# Substitutions in an antibody Fv against a Brevundimonas nucleotidyltransferase family protein

Target sequence: MAATLTRPLLRDQALTRLRDLESRLRQMGIVSLFLFGSTARDEAGPDSDVDLFGDLDPERHFGFAYFGLSGEIGDLIGQKVDFMSRESLHPMLKDRIIASGVRVF

Starting Fv, numbered sequentially along each chain: VH: DVQLQESGPSLVKPSQTLSLTCSVTGDSISIKLISWIRKFPGNRLEYMGYVHNDGAKYYNPSLKSRISITRDTSKNQYYLDLNSVTTEDTATYYCANENFRYWGQGTLVTVSA VL: DIVLTQSPATLSVTPGNSVSLSCRASQSIGIFLHWYQQKSHESPRLLIKYADISVSGIPSRFSGSGSGTDFTLSINSVETEDFGMYFCQQIGDDTVTFGGGTKLEIK

Folding the sequences together gives this model.
Amino acid sequence: MAATLTRPLLRDQALTRLRDLESRLRQMGIVSLFLFGSTARDEAGPDSDVDLFGDLDPERHFGFAYFGLSGEIGDLIGQKVDFMSRESLHPMLKDRIIASGVRVF
Amino acid sequence: DVQLQESGPSLVKPSQTLSLTCSVTGDSISIKLISWIRKFPGNRLEYMGYVHNDGAKYYNPSLKSRISITRDTSKNQYYLDLNSVTTEDTATYYCANENFRYWGQGTLVTVSA
Amino acid sequence: DIVLTQSPATLSVTPGNSVSLSCRASQSIGIFLHWYQQKSHESPRLLIKYADISVSGIPSRFSGSGSGTDFTLSINSVETEDFGMYFCQQIGDDTVTFGGGTKLEIK
Repeated sequence: MAATLTRPLLRDQALTRLRDLESRLRQMGIVSLFLFGSTARDEAGPDSDVDLFGDLDPERHFGFAYFGLSGEIGDLIGQKVDFMSRESLHPMLKDRIIASGVRVF
Repeated sequence: DVQLQESGPSLVKPSQTLSLTCSVTGDSISIKLISWIRKFPGNRLEYMGYVHNDGAKYYNPSLKSRISITRDTSKNQYYLDLNSVTTEDTATYYCANENFRYWGQGTLVTVSA
Repeated sequence: DIVLTQSPATLSVTPGNSVSLSCRASQSIGIFLHWYQQKSHESPRLLIKYADISVSGIPSRFSGSGSGTDFTLSINSVETEDFGMYFCQQIGDDTVTFGGGTKLEIK
């Protein structure tokens, strides 16, 4: 069991892995992607998710597929991921999250 | 790792309610949504619906008002209720997570008078 | 509803030979198609996700291709453990549907 990815990613490591996936993620309908949260500040602990937000292709109806995006990105980068669309960001936190986001693509 | 397991009766009489439980063990906090799927005799798969941990639900229109999918997060359990069953509901029932990476082993339910 | 049509219904093959299994969608689903193997008395096993992404731990002889409405699962050099049912699944709209399956059997 590798239940612990006990070594959290540094910001630049996360950005590198995510940028290497830009083509695939765009094919899945993610048209912009930003890193935020503790990973973006190089403050991630062992239990931290990699926090992402982005925009989805407006011509694509995501339906059920939306619920799987966190898991899919996580499988591709080898870390737990929490992906949210820009519209789903919590209203009280949205402006702060957007202002702190580091653009992936 | 995460493990899913279906449990419930293997025999149900027509007109009764079929009730099944999906129990999640292991790293259960990583599960965001549970789907129910069934396989009929003859190998046809049917997606029945889901419940998301945030409360969102979807039910296959072919099951209409007969189906209810619920959860108890304190127990890491998810439930399927299918009302007014007939012999056409005889199938193997599975639960699976949001990206279908984890499936239970399945439980055969026979509906017979 | 989006209908997935799998062909052939049954495919007989001698181990060592290569095969292709077809899944056709009644309308475009982009790349939002998954492939499963299901052996007798087992749960479905996810092989390929999003048309062409191999799942970790799946043998490299399995590959997927296609987009839109026409999708293919290819198995290079079929092995005896590969016999069983193969299903496609779409997740490209508010619904989730499965194809009718292809049975891969020994010739």

All structures and outcomes come from computational prediction and may not hold for real binding.

## VL Y50->R and VL I91->R

Together, VL Y50->R and VL I91->R are predicted to diminish binding sharply. In the starting baseline, VL Y50 rests against target M28 and E72, and VL I91 against target F64 and A65. Neither arginine can be placed reliably. Charge may suit these largely nonpolar surfaces poorly, but the contacts cannot confirm this.

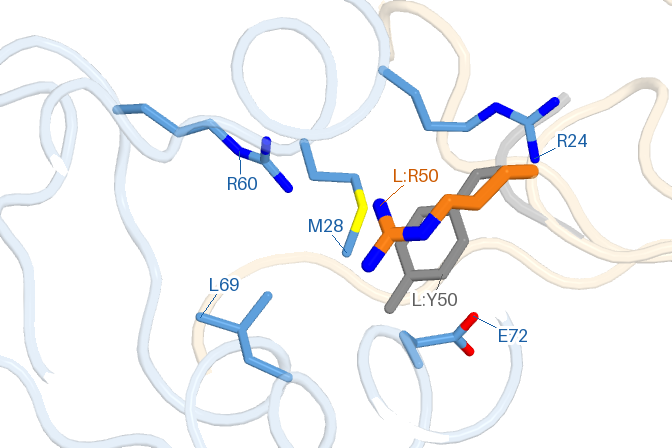
VL Y50->R near target M28, R60 and E72, with the old side chain gray, the new one orange and target residues blue. In every panel, a dashed line is a polar contact in that particular model; a bond that most other predictions lack is treated as absent in the text.

## VL I31->T and VL G92->M

With VL I31->T and VL G92->M, predicted affinity is lower. VL I31 lies against target Q27 and M28, whereas the smaller, polar threonine only grazes Q27. The methionine, like the glycine before it, merely skims the target loop around H61. Lost packing at VL 31 is a plausible cause.

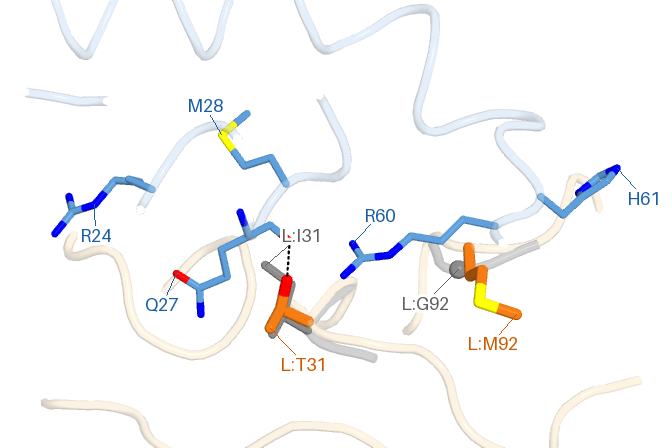
VL I31->T and VL G92->M with target Q27, M28, R60 and H61.

## VH L33->Y and VL D52->E

The variant with VH L33->Y and VL D52->E is expected to be a weaker binder. Tyrosine keeps leucine's contacts with target F64 and F67, while the longer glutamate trades a salt bridge with target R24 for a hydrogen bond to Q27. Either the added ring or the lost charge pair could be responsible.

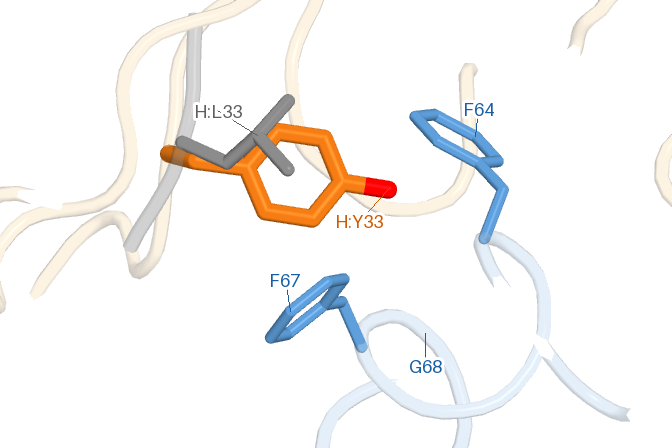
VH L33->Y with target F64, F67 and G68.

## VH N99->R

VH N99->R, in CDR-H3, is predicted to boost binding greatly. Asparagine hardly reaches target G71, E72 and D75. Arginine lies along G68, G71 and E72, hydrogen-bonds to the G71 backbone and forms salt bridges with E72 and D75. Its length and charge appear well matched to this helix, where glycines leave room beside acidic residues. This variant becomes the baseline.

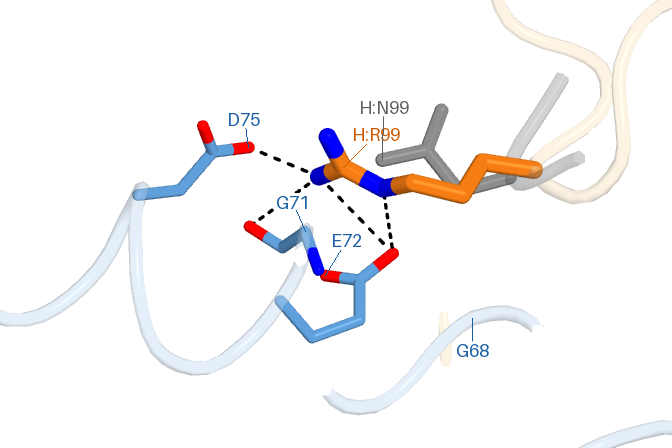
VH N99->R with target G68, G71, E72 and D75.

## VL G92->L

VL G92->L leaves predicted affinity about the same. Leucine turns a glancing contact with target R60 into packing and a backbone hydrogen bond. However, VL I91 loses target F64 and A65, and VL F32 loses A65, so gains and losses may cancel. The baseline stays.

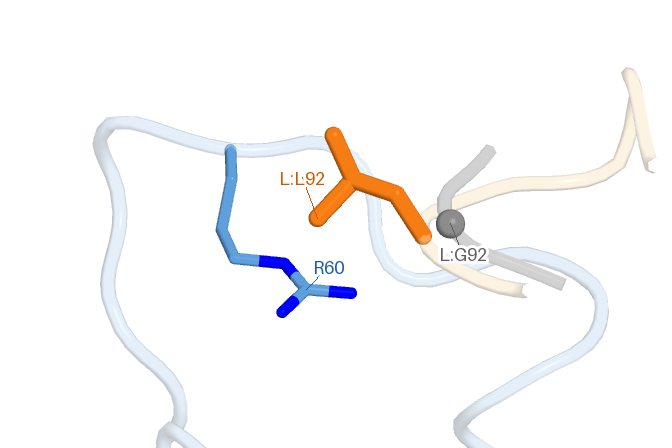
VL G92->L with target R60.

## VH Y58->F and VL I53->T

Predicted affinity is higher with VH Y58->F and VL I53->T. Neither ring at VH 58 makes steady contact with the target. At VL 53, in CDR-L2, a hydrogen bond to target R24 replaces nonpolar contact with it. A hydroxyl plausibly suits arginine better, although neither substitution is tested alone. Both join the baseline.

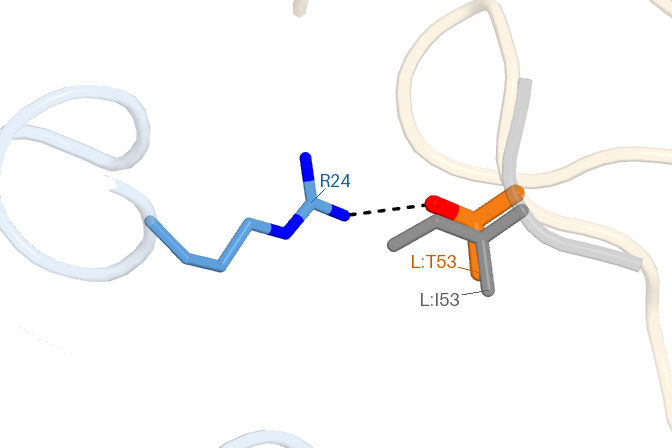
VL I53->T with target R24.

## VH S28->A

VH S28->A is predicted to have little effect on binding and is not kept. Neither side chain at this CDR-H1 position engages the target consistently.

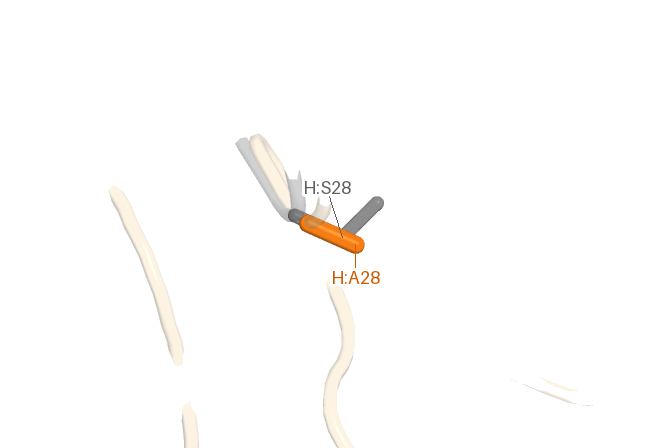
VH S28->A, with no target residue close enough to show.

## VL Y50->F

The VL Y50->F variant is expected to bind about as well as the baseline and is not adopted. The ring still meets target E72, though no longer M28, so the hydroxyl seems dispensable.

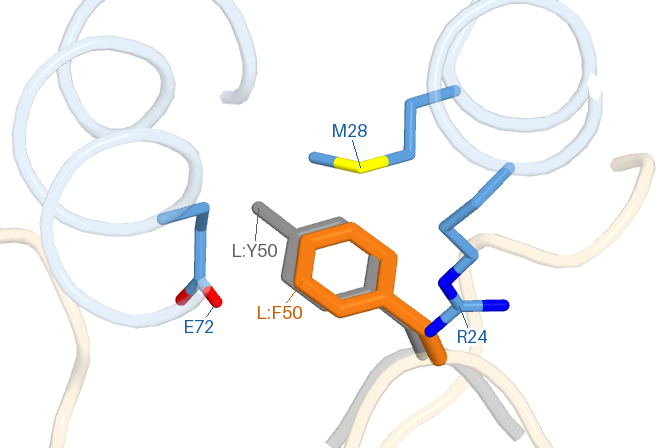
VL Y50->F with target R24, M28 and E72.

## VL I29->L and VL V96->Y

With VL I29->L and VL V96->Y, predicted affinity is much lower. VL 29 loses a faint contact with target R60. Tyrosine keeps valine's contact with target F64 and adds hydrogen bonds to the F64 and A65 backbone. Meanwhile VL F32 loses target F62 and A65, and VL I91 loses F64, suggesting that the larger ring displaces its neighbors.

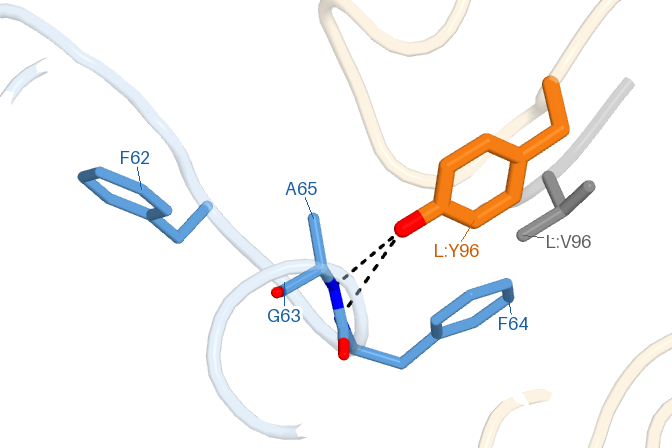
VL V96->Y with target F62, G63, F64 and A65.

## VH S28->A and VL I29->V

Combining VH S28->A with VL I29->V barely changes predicted affinity, and the baseline stands. VH 28 still has no stable target contact, and valine brushes target R60 as isoleucine does.

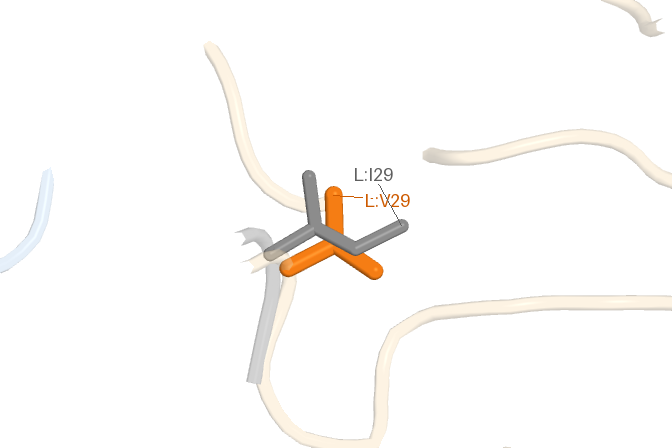
VL I29->V, with no target residue in drawing range.

## VL S54->L and VL G92->L

VL S54->L with VL G92->L is predicted to leave binding similar, and neither is kept. VL 54 has no regular target contact in either form. VL L92 now meets target F62 and hydrogen-bonds, backbone to backbone, with G63, F64 and A65. In a possible trade-off, VL D94 shifts from target H61 to G63 and F64, and VL I91 loses F64.

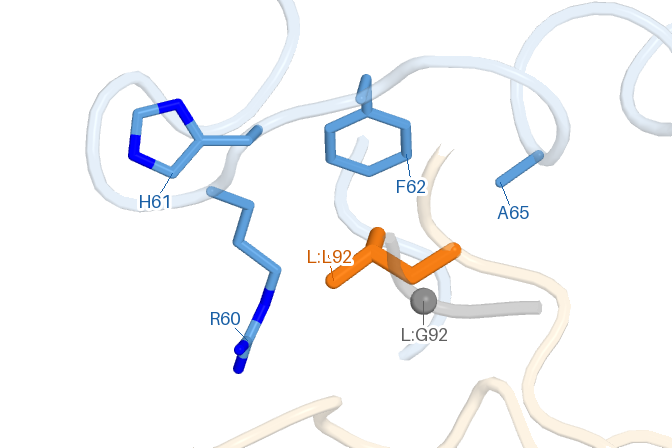
VL G92->L with target R60, H61, F62 and A65.

## VH R99->K and VL D52->E

VH R99->K and VL D52->E together are predicted to diminish binding. Lysine retains target G71 and the salt bridge with D75 but loses E72, and VL 52 loses its now marginal contact with target R24. Arginine's broad guanidinium group may span both acids better, though the glutamate could share the blame.

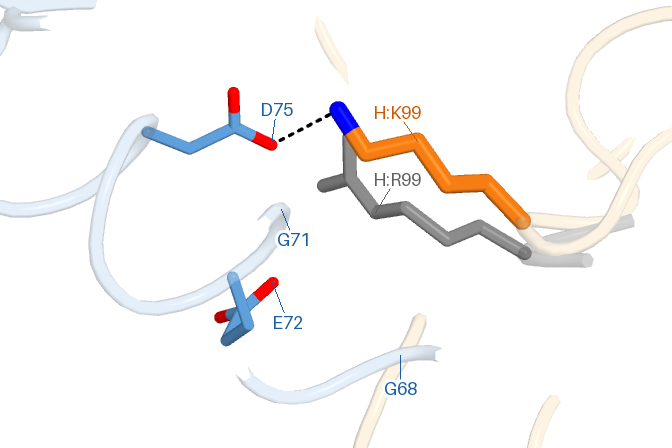
VH R99->K with target G68, G71, E72 and D75.

## VL G92->L and VL D93->A

With VL G92->L and VL D93->A, predicted affinity is essentially unchanged. VL L92 gains backbone hydrogen bonds with target G63 and F64, while VL D94 again gives up target H61. VL 93 only skirts the target before and after, so its charge seems unimportant. The baseline is retained.

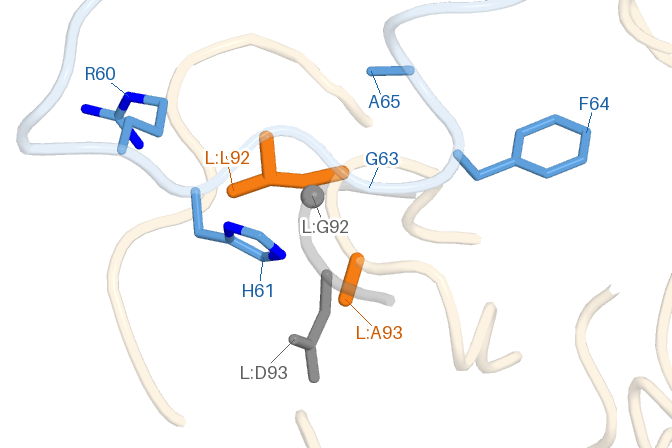
VL G92->L and VL D93->A with target R60, H61, G63, F64 and A65.

## VL I91->F

The VL I91->F variant is expected to be neither a stronger nor a weaker binder and is set aside. Phenylalanine keeps target A65 but loses F64, so this CDR-L3 position appears to tolerate another hydrophobic shape.

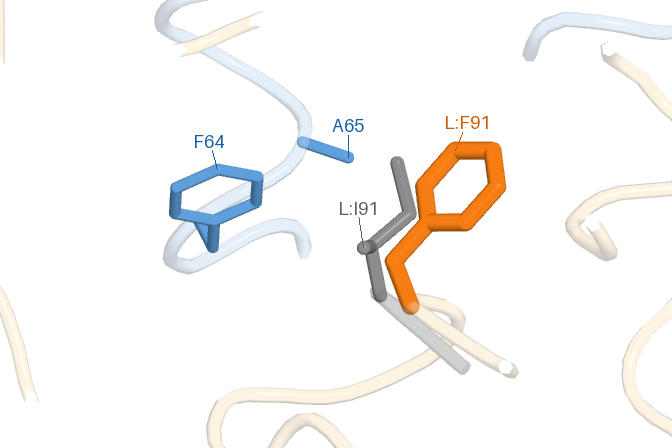
VL I91->F with target F64 and A65.

## VH N53->E

VH N53->E makes no clear difference to predicted affinity and is dropped. Like the asparagine, the glutamate finds no lasting partner on the target.

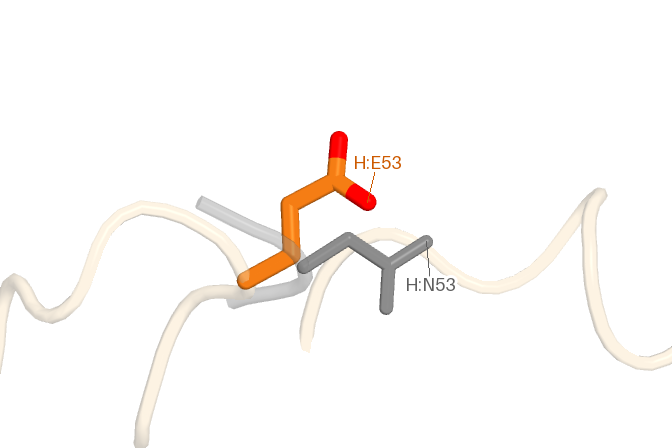
VH N53->E, with no target residue near enough to draw.

## VH I29->D

Predicted affinity holds steady with VH I29->D, which is not carried forward. The chemical change is large, but neither residue makes persistent target contact.

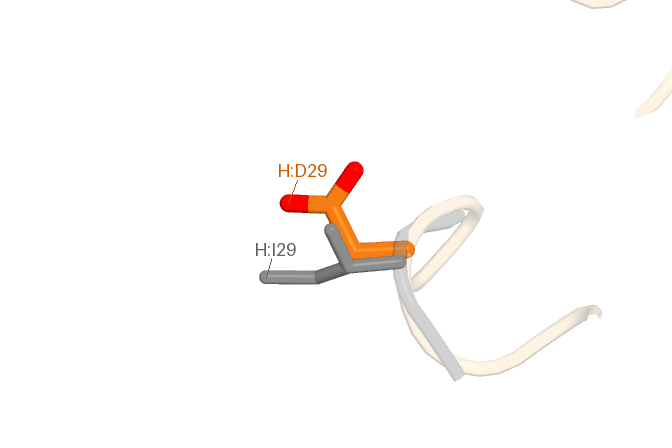
VH I29->D, with no nearby target residue to display.

## VH A56->I

VH A56->I is predicted to leave binding much as it is, so alanine stays. Isoleucine reaches target F67, which alanine does not. The extra contact may add little because VH L33, Y50 and H52 already cover that ring.

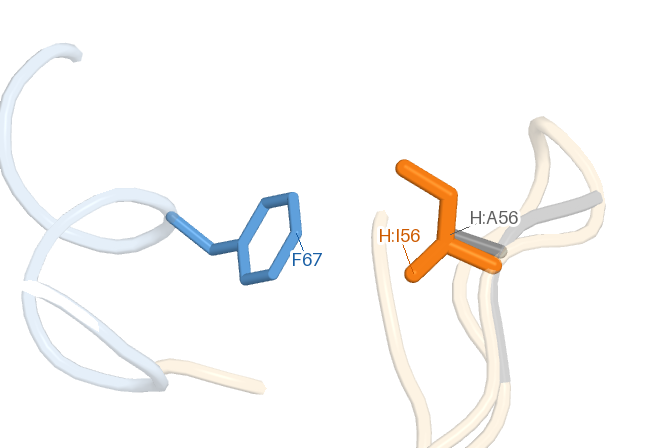
VH A56->I with target F67.

## VH L33->F

The VH L33->F variant is expected to be a weaker binder. Phenylalanine meets target F64 and F67 as leucine does, and VH Y47 gains contact with F64, so lost contacts do not explain the result. Together with the earlier tyrosine variant, it suggests that a rigid ring fits here less well than leucine.

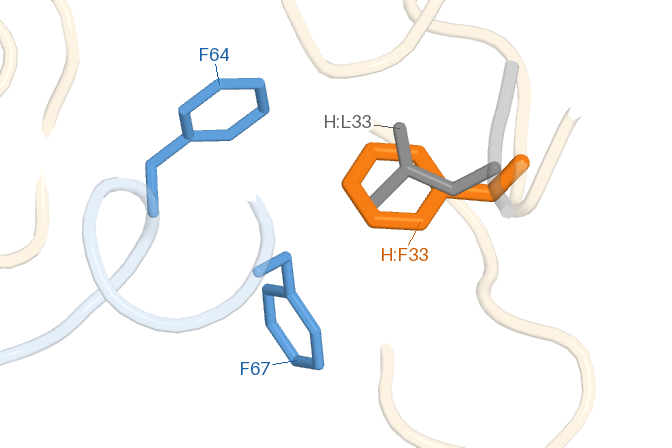
VH L33->F with target F64 and F67.

## The final design

The best design carries VH Y58->F, VH N99->R and VL I53->T. Its predicted affinity is much higher than that of the starting Fv, and its modelled interface is moderately confident.

Final Fv: VH: DVQLQESGPSLVKPSQTLSLTCSVTGDSISIKLISWIRKFPGNRLEYMGYVHNDGAKFYNPSLKSRISITRDTSKNQYYLDLNSVTTEDTATYYCANERFRYWGQGTLVTVSA VL: DIVLTQSPATLSVTPGNSVSLSCRASQSIGIFLHWYQQKSHESPRLLIKYADTSVSGIPSRFSGSGSGTDFTLSINSVETEDFGMYFCQQIGDDTVTFGGGTKLEIK

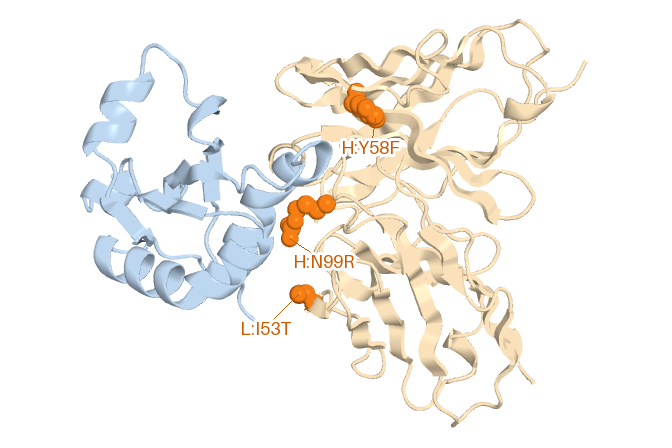
The final complex, with the target pale blue, the Fv pale orange and side chains that differ from the start as orange spheres.

## What the predictions favor for this target

Target F64, A65 and F67 form a hydrophobic center, covered by VH L33, Y50, H52 and F100 and by VL F32, I91 and V96. The predictions favor nonpolar or aromatic side chains here, with leucine rather than a ring at VH 33. Valine is the safer choice at VL 96, although tyrosine is tested only in a pair.

Target E72 and D75 call for positive charge, supplied by VL K49 and VH R99. That arginine gives the only predicted gain traceable to a single substitution. Target R24 appears to suit a small hydrogen-bonding partner such as VL T53. Nearby, VL I31 and an aromatic residue at VL 50 cover target Q27, M28 and E72, while VL D94 hydrogen-bonds to target H61.

The predictions argue against placing arginines at both VL 50 and VL 91. VL I31->T, VL D52->E and VH R99->K also warrant caution, though each appears only in paired substitutions. Extra contacts are not sufficient: leucine at VL 92 rearranges the interface without predicted benefit, and single substitutions at positions lacking target contact change little.